Q: How can a small protein grip a largely helical surface where greasy side chains lie among charged ones? Burying the first kind risks stripping water from the second. The target here is a type II toxin-antitoxin system RelE/ParE family toxin from Isosphaeraceae.

Target sequence: MKYRVVVTARARADAVEAFRWMFERSPDAAARWYVGLEKAIAALAETPMRHPVAEEESEHLGIPLRQMLYGRRRGVHRILFSIEHDVVTLHFIRHGAQGPIEH

Starting minibinder: KKKKKFNKGLDEFSRLMSPELAEFISKSISSKSKAEQIKILSSMIDNIDPVLENGDDEYDYYGDENIDPSYLGDLLKEILLKVKNQ

Predicted complex (target, then binder):
């Protein structure tokens, strides 16, 4: 394990909002989703460079962002993050059907 | 054998999330009977174990990370214990 993970306030809010939405529909599905997210973040912290650059978001925000796709059949989330030295910073966690970040 | 927190980055993520999740879960079930609260929490915990051991067929994750233990799993067990002791 070489990278330290830092989470922005926005990414934290995104994760909570997604969990709440799923929990209201199925506590079991929310539990599976969240634990899978924990595993995905752990894996991200090992080889974050393998994930492709999010070119449009990088240009729009002026930050070199990469994306990891998490999920499959019941929905995909895009985890947008940056790498500086040995730090991975999670910036956004968005549902995959959403367009580019416009803020 | 206690292998503590191999993944320090994950620990920071989970630590920041746990209080908000705990408050949300507890509030969401607080109006239900004790028996129903136990049922919901136990079911969630049961659904976590296969994901911890084998991964989830519905969600891709990259790598064979052995998280130990899930912070959500520990949180749910703490809430469950409190409900059982009411």
């Amino acid at each position: 394990m070489k990278y330290r993970v830092v989470v922005t306030a926005r990414a934290r809010a995104d994760a909570v909002e997604a969990f709440r939405w799923m929990f209201e529909r199925s506590p079991d599905a929310a539990a599976r989703w969240y634990v899978g997210l924990e595993k995905a973040i752990a894996a991200l912290a090992e080889t974050p460079m393998r994930h492709p650059v999010a070119e449009e978001e990088s240009e729009h925000l002026g930050i070199p962002l990469r994306q990891m796709l998490y999920g499959r059949r019941r929905g995909v989330h895009r985890i947008l993050f940056s790498i500086e030295h040995d730090v991975v910073t999670l910036h956004f966690i968005r549902h995959g059907a959403q367009g580019p970040i416009e803020h | 054998k206690k292998k503590k927190k191999f993944n320090k980055g994950l620990d920071e993520f989970s630590r920041l999330m746990s209080p908000e999740l705990a408050e949300f879960i507890s509030k969401s079930i607080s109006s239900k009977s004790k028996a129903e609260q136990i049922k919901i929490l136990s079911s969630m915990i049961d659904n976590i174990d296969p994901v911890l051991e084998n991964g989830d067929d519905e969600y891709d994750y990259y790598g064979d990370e052995n998280i130990d233990p899930s912070y959500l799993g520990d949180l749910l067990k703490e809430i469950l214990l409190k409900v059982k002791n009411q």

A: Each mutant probes that problem and is judged against the current lead, initially the starting minibinder. All structures and outcomes are computed predictions, untested by experiment.

Q: The first mutant changes binder isoleucine 25 to aspartate, aspartates 56 and 57 to serine, and tyrosine 59 to lysine. Ile25 rests on target Phe19 and Phe23, Tyr59 on target Trp33, and the aspartates touch little. True or false: predicted binding hardly changes.

A: False; it deteriorates sharply, and no reliable binding arrangement emerges. Putting charges against aromatic rings is a plausible cause, though no single mutation can be blamed.

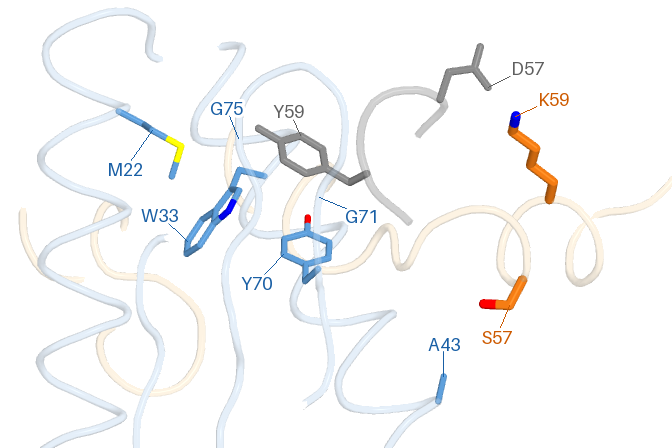
Overlay of tyrosine 59 to lysine and aspartate 57 to serine near target Met22, Trp33 and Tyr70, with old side chains gray, new ones orange and target residues blue. Throughout, dashed lines are the polar contacts of just the one model drawn; the text follows the consensus of the predictions, so the two can differ.

Q: Next come glutamate 20 to phenylalanine, asparagine 47 to glutamine, tyrosine 59 to phenylalanine and tyrosine 62 to glutamate. Glu20 touches target Val16, Asn47 hydrogen-bonds to target Asp28 and Arg32, Tyr59 meets target Trp33, and Tyr62 only grazes the surface. Explain the effect on binding.

A: Predicted binding is enhanced, and this becomes the current lead. Phe20 lies against target Arg12, Gln47 keeps the hydrogen bond to target Arg32, and Phe59 and Glu62 have no consistent partner. An aromatic ring against arginine may help, but the credit belongs to the set.

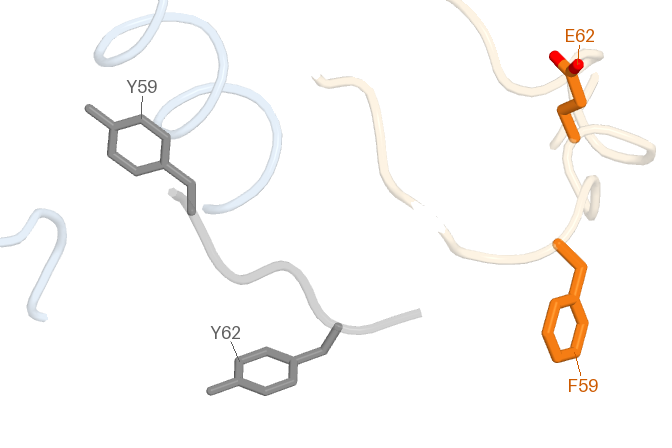
Overlay of tyrosine 59 to phenylalanine and tyrosine 62 to glutamate.

Q: Take asparagine 7 to serine, glutamate 12 to proline, isoleucine 48 to valine and glutamate 65 to valine. Asn7 hydrogen-bonds to target Ala42, Glu12 pairs with target Arg4, Ile48 covers target Ala31 and Val35, and Glu65 is free. Is binding strength sacrificed?

A: Yes, predicted strength falls and the binder shifts. Val48 keeps its partners, but the hydrogen bond and salt bridge vanish. Proline may also distort the first helix.

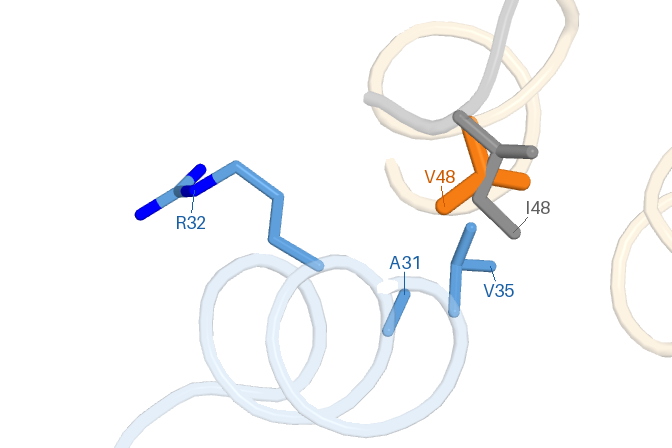
Isoleucine 48 to valine beside target Ala31, Arg32 and Val35.

Q: Consider phenylalanine 13, methionine 17 and isoleucine 40 each to tyrosine, with glutamine 47 to glutamate. In order, they touch target Ile41 and Leu90; Arg12 and Ala15; Pro27; and Asp28 and Arg32. Is this bad news for binding?

A: Yes, very bad: no convincing complex is predicted. Possibly the hydroxyls are hard to bury, or Glu47 repels target Asp28.

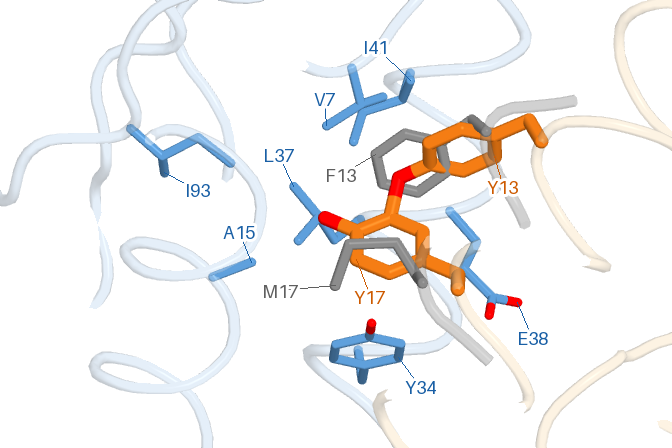
Phenylalanine 13 and methionine 17 to tyrosine near target Val7, Ala15, Tyr34 and Ile41.

Q: Now isoleucine 25 to valine and aspartate 60 to proline. Ile25 touches target Phe19, while Asp60 has no regular partner. True or false: predicted binding changes very little.

A: True, so the current lead stays. Val25 meets target Phe19 and Phe23, and Pro60 reaches target Gly71 and Arg72. Packing lost around the start of the binder's first helix may offset these gains.

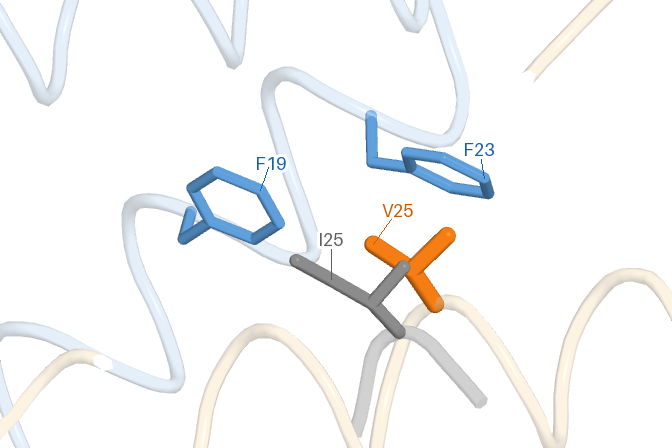
Isoleucine 25 to valine beside target Phe19 and Phe23.

Q: Explain what isoleucine 25 to methionine and glutamine 47 to phenylalanine do. Ile25 sits on target Phe19, and Gln47 against target Asp28 and Arg32.

A: They severely impair predicted binding, leaving the binder's placement uncertain. Phenylalanine cannot replace glutamine's hydrogen bond, which may matter, although the flexible methionine could also contribute.

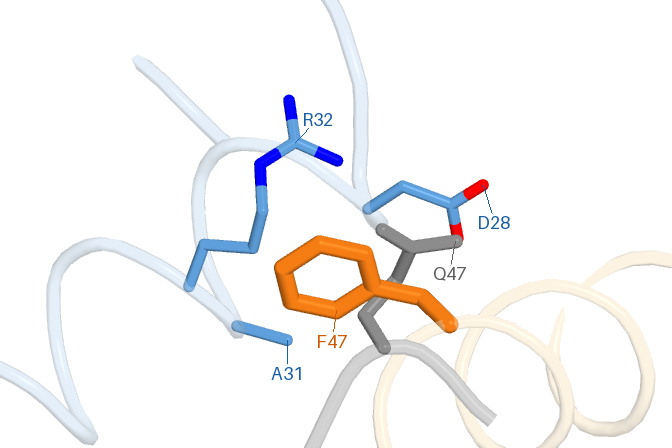
Overlay of glutamine 47 to phenylalanine near target Asp28, Ala31 and Arg32.

Q: Suppose leucine 10, isoleucine 25 and glutamine 47 all go to methionine, and isoleucine 40 to tyrosine. Leu10 touches target Glu38, Ile41 and Ala42, and the others cover target Phe19, Pro27, Asp28 and Arg32. Does that sacrifice strength?

A: Yes, predicted strength drops steeply, with no dependable structure for the complex. Losing the amide at binder position 47 is again a suspect, but Met25 and Tyr40 also recur from poor mutants.

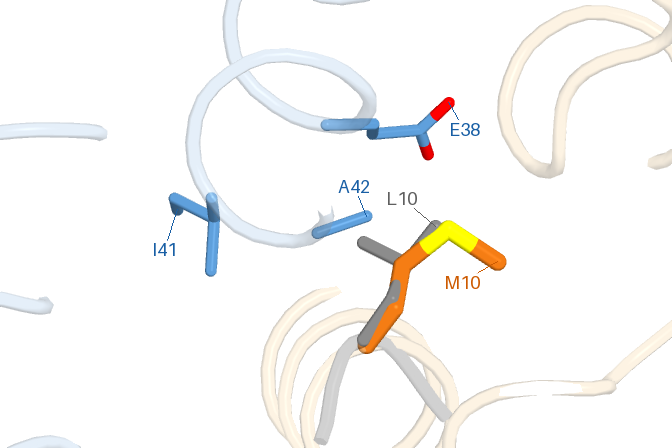
Leucine 10 to methionine beside target Glu38, Ile41 and Ala42.

Q: What about asparagine 7 to glutamate, glutamate 12 to tryptophan, serine 43 to tyrosine and isoleucine 48 to lysine? The first three make polar links to target Ala42, Arg4 and Asp28 respectively, and Ile48 covers target Ala31 and Val35. Bad news?

A: Yes, predicted binding is far worse, and the docking is unresolved. Bulky rings may disrupt the polar links, and lysine probably suits that nonpolar patch poorly.

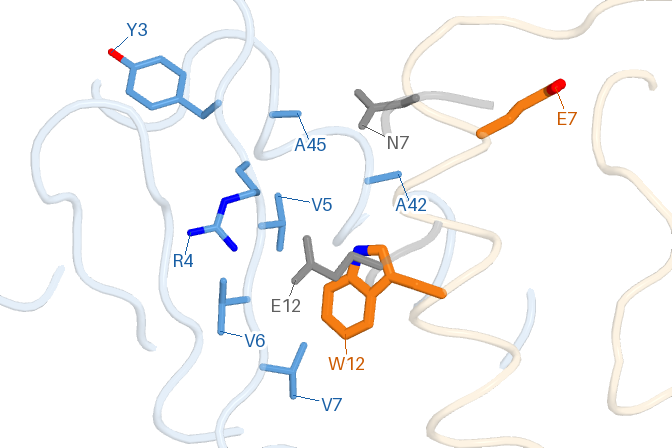
Glutamate 12 to tryptophan and asparagine 7 to glutamate near target Arg4, Val6 and Ala42.

Q: Next are glycine 9 to histidine and isoleucine 48 to tyrosine. Gly9 skims the target strand around Arg4, and Ile48 lies on target Ala31 and Val35. True or false: predicted binding barely moves.

A: False; it deteriorates greatly. His9 makes only glancing contact, and Tyr48 keeps target Val35 but loses Ala31. Either larger residue may crowd the interface, though the contacts hardly explain so large a drop.

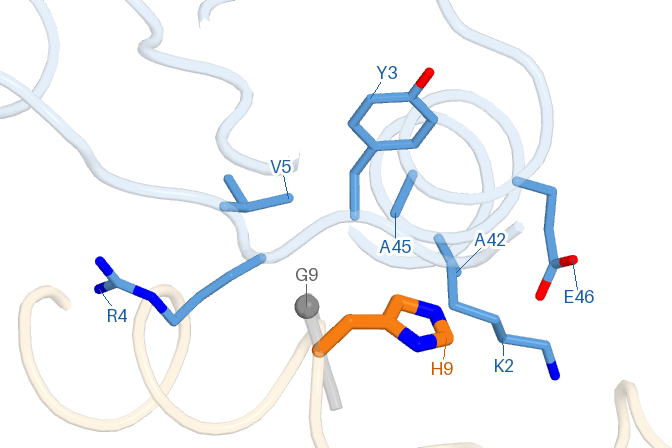
Glycine 9 to histidine near target Lys2, Arg4, Val5 and Ala42.

Q: Explain the effect of tyrosine 71 to lysine and leucine 72 to tryptophan. Both original residues hydrogen-bond through their backbones to target Glu38, and Leu72 touches target Ala31 and Tyr34.

A: Modelled binding is impaired. Trp72 reaches further, adding target Phe19 and Val35, but those backbone bonds disappear, as does the salt bridge to target Arg4. The extra packing apparently cannot repay the lost polar links.

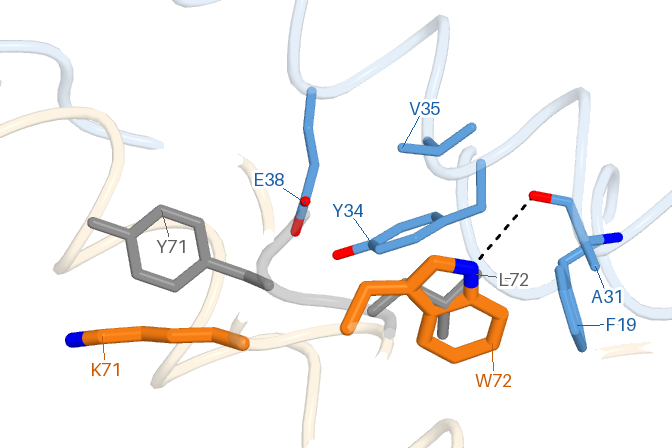
Leucine 72 to tryptophan and tyrosine 71 to lysine near target Phe19, Ala31, Tyr34 and Glu38.

Q: Do aspartate 57 to proline and aspartate 60 to proline sacrifice strength? Both aspartates sit in a loop without lasting target contact.

A: No, predicted strength improves, making this the current lead. The Pro57 backbone hydrogen-bonds to target Arg72, while Pro60 nestles against target Gly71 and Arg72 and bonds to the Gly71 backbone. Proline restricts backbone motion, so it may hold the loop in a fitting shape. Pro60 gives no net gain alongside Val25, so it cannot be credited alone.

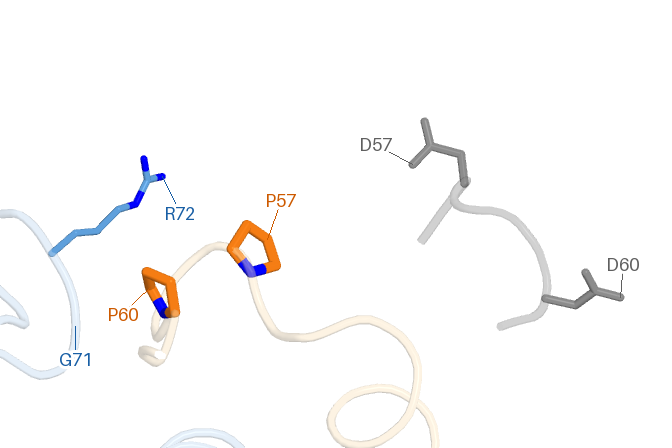
Overlay of aspartates 57 and 60 to proline beside target Gly71 and Arg72.

Q: In this lead, Phe24 touches target Phe19, Arg20 and Phe23, and Asp56 forms a salt bridge with target Arg32. Are phenylalanine 24 to tyrosine and aspartate 56 to serine bad news?

A: Yes, binding is predicted to weaken. Tyr24 keeps the same neighbors, whereas Ser56 only brushes target Arg32, making the lost charge pair the likelier cause.

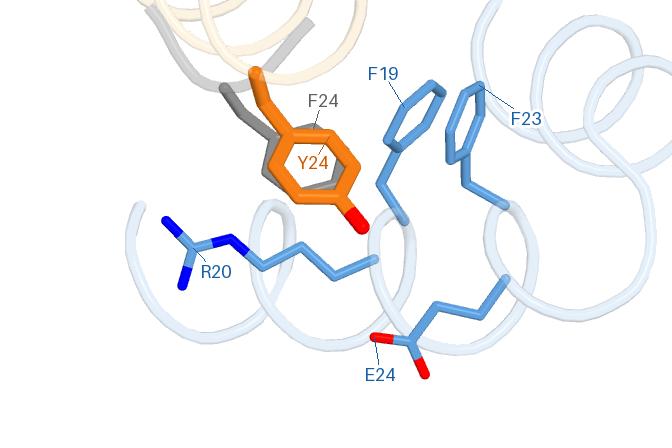
Phenylalanine 24 to tyrosine beside target Phe19, Arg20 and Phe23.

Q: Take lysine 8 to asparagine, leucine 10 to glutamine, phenylalanine 13 to tryptophan and phenylalanine 20 to isoleucine. In order, they touch target Arg4; Glu38, Ile41 and Ala42; Val5, Val7, Ile41 and Leu90; and Arg12. True or false: predicted binding stays much the same.

A: False; it deteriorates. Trp13 packs widely and hydrogen-bonds to target Tyr34, but loses the backbone bond to target Val5. Ile20 moves to target Val16, and Asn8 and Gln10 nearly let go, suggesting that the start of the helix loosens.

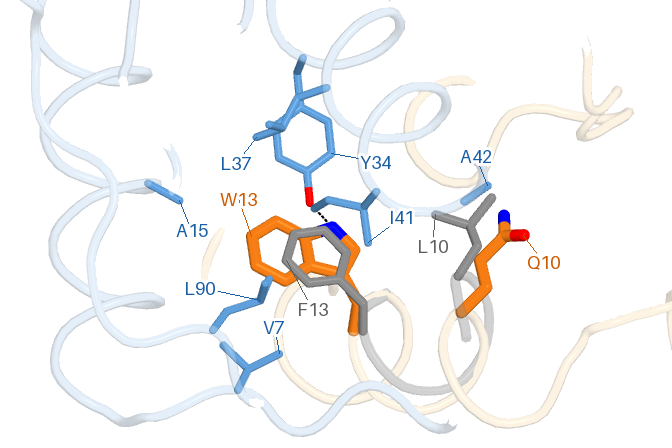
Phenylalanine 13 to tryptophan and leucine 10 to glutamine near target Val7, Tyr34, Ile41 and Ala42.

Q: Explain what follows from leucine 10 to valine, isoleucine 25 to arginine, leucine 52 to lysine and glutamate 65 to phenylalanine. Leu10 sits by target Ile41, Ile25 on target Phe19, Leu52 on target Val35 and Lys39, and Glu65 near the like-charged target Glu46.

A: Predicted binding suffers heavily, and no trustworthy arrangement appears. Charging two hydrophobic positions probably outweighs any relief from repulsion.

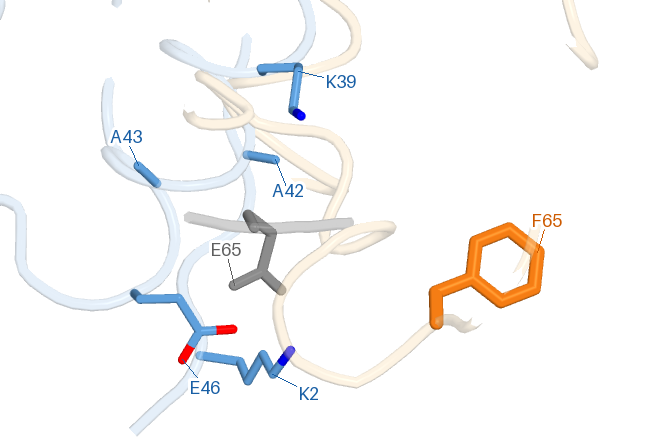
Overlay of glutamate 65 to phenylalanine near target Lys39, Ala42, Ala43 and Glu46.

Q: Do leucine 10 to glutamate and glutamate 58 to aspartate cost strength? Leu10 covers target Glu38, Ile41 and Ala42, and Glu58 pairs with target Arg32.

A: Yes, computed strength declines. Glu10 disengages, perhaps repelled by target Glu38, and Asp58 loses the salt bridge, possibly because it is too short.

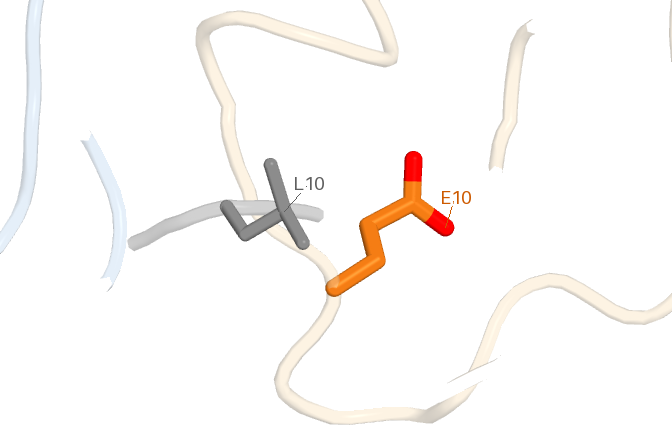
Overlay of leucine 10 to glutamate.

Q: Now isoleucine 25 and glutamine 47 to glutamate, leucine 52 to phenylalanine and leucine 72 to glutamine. Their respective target partners include Phe19; Asp28 and Arg32; Val35 and Lys39; and Ala31 and Tyr34. Is that bad news?

A: Yes, expected binding is far poorer, with no credible fit. Glu25 and Gln72 put polar groups at greasy positions, a likely penalty, and Glu47 may repel target Asp28.

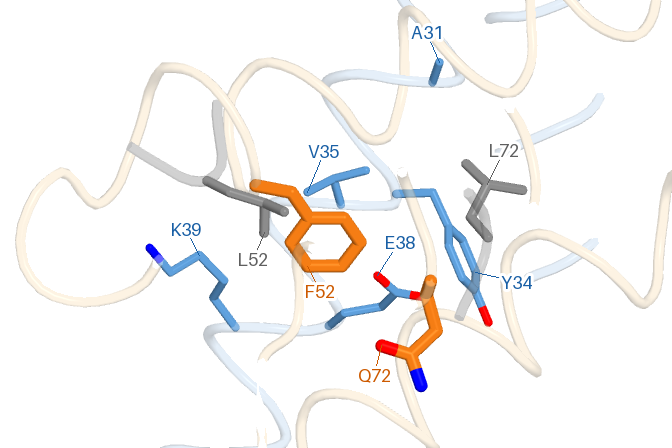
Overlay of leucine 72 to glutamine and leucine 52 to phenylalanine near target Tyr34, Val35 and Lys39.

Q: Consider leucine 10 to phenylalanine and glutamate 62 to methionine. Leu10 touches target Glu38, Ile41 and Ala42, and Glu62 now pairs with target Arg50. True or false: predicted binding changes little.

A: False; it worsens. Phe10 keeps target Glu38 and Ala42 but misses Ile41, and Met62 cannot form the salt bridge. Either shape or charge could be responsible.

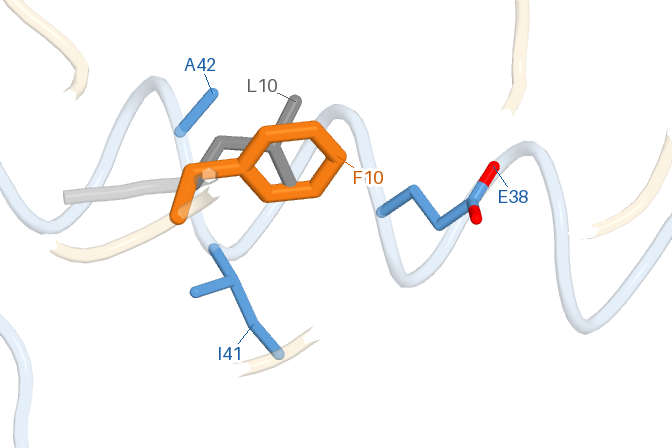
Leucine 10 to phenylalanine beside target Glu38, Ile41 and Ala42.

Q: Explain the effect of leucine 21 to glutamate, methionine 44 to valine, phenylalanine 59 to tryptophan and glutamate 62 to histidine. In order, they meet target Phe19 and Tyr34; Phe23, Pro27 and Ala31; Met22, Arg32 and Trp33; and Arg50.

A: Predicted binding is impaired, and the binder docks differently. Glu21 touches target Val16, Val44 trades target Phe23 for Phe19, Trp59 lands on target Ala42, and His62 is unpaired. Such rearrangement obscures the individual causes.

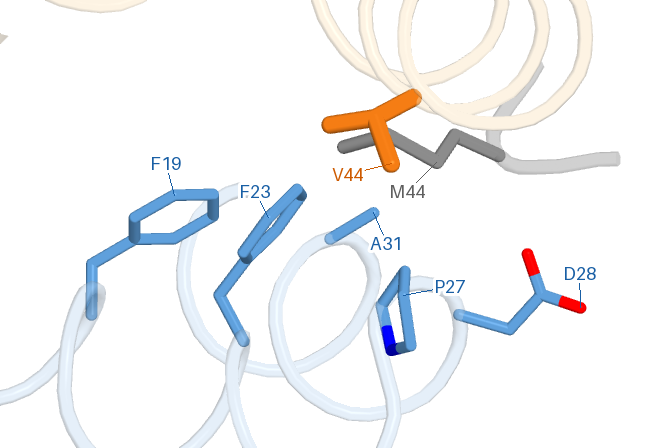
Methionine 44 to valine near target Phe19, Phe23, Pro27 and Ala31.

Q: Take phenylalanine 20 to valine, isoleucine 48 to threonine, phenylalanine 59 to arginine and leucine 72 to valine. They rest respectively on target Arg12; Val35; Met22, Arg32 and Trp33; and Ala31 and Tyr34. Is strength sacrificed?

A: Yes, modelled strength drops and the binder slides. Val20 meets target Val16, Thr48 keeps target Val35, Val72 loses target Ala31, and Arg59 finds no stable partner. Reduced hydrophobic coverage is a reasonable explanation.

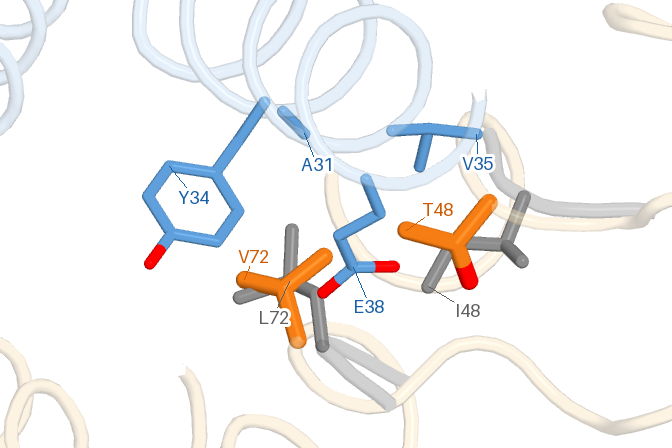
Leucine 72 to valine and isoleucine 48 to threonine near target Ala31, Tyr34, Val35 and Glu38.

Q: Which design is best overall?

A: The current lead, predicted to bind far better than the start. It carries glutamate 20 to phenylalanine, asparagine 47 to glutamine, tyrosine 59 to phenylalanine, tyrosine 62 to glutamate, and aspartates 57 and 60 to proline.

Its sequence: KKKKKFNKGLDEFSRLMSPFLAEFISKSISSKSKAEQIKILSSMIDQIDPVLENGDPEFPYEGDENIDPSYLGDLLKEILLKVKNQ

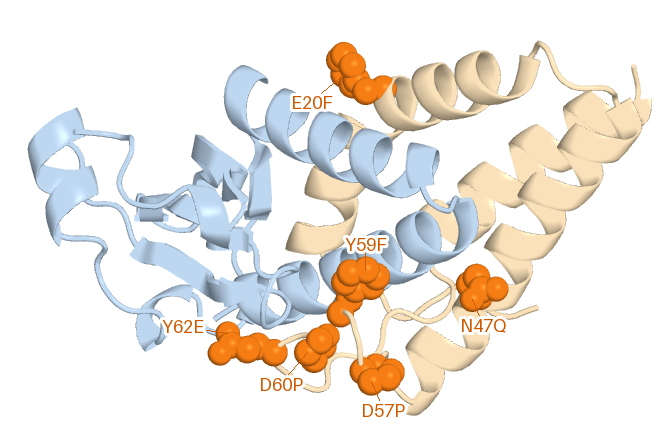
The whole final complex, with the target pale blue, the binder pale orange and side chains that differ from the start as orange spheres.

Q: What does this target want from a binder?

A: The predictions favor closely fitted hydrophobic side chains along the binder's helices: Leu10 and Phe13 around target Ile41, Phe20 on target Arg12, Leu21, Phe24 and Ile25 around target Phe19, and Met44, Ile48, Leu52 and Leu72 over the stretch containing target Ala31 and Val35.

They also favor matched polar partners: Gln47 between target Asp28 and Arg32, Glu12 at target Arg4, Asp56 and Glu58 at target Arg32, Glu62 at target Arg50, and backbone bonds to target Glu38. In the loop, they favor Pro57 and Pro60 beside target Gly71 and Arg72, with Phe59 on target Trp33.

They disfavor charges at the hydrophobic positions, broken salt bridges, and larger rings at binder positions 10, 13, 48 and 72, even where those add contacts. Because the mutations come in groups, each preference for a single position remains an inference.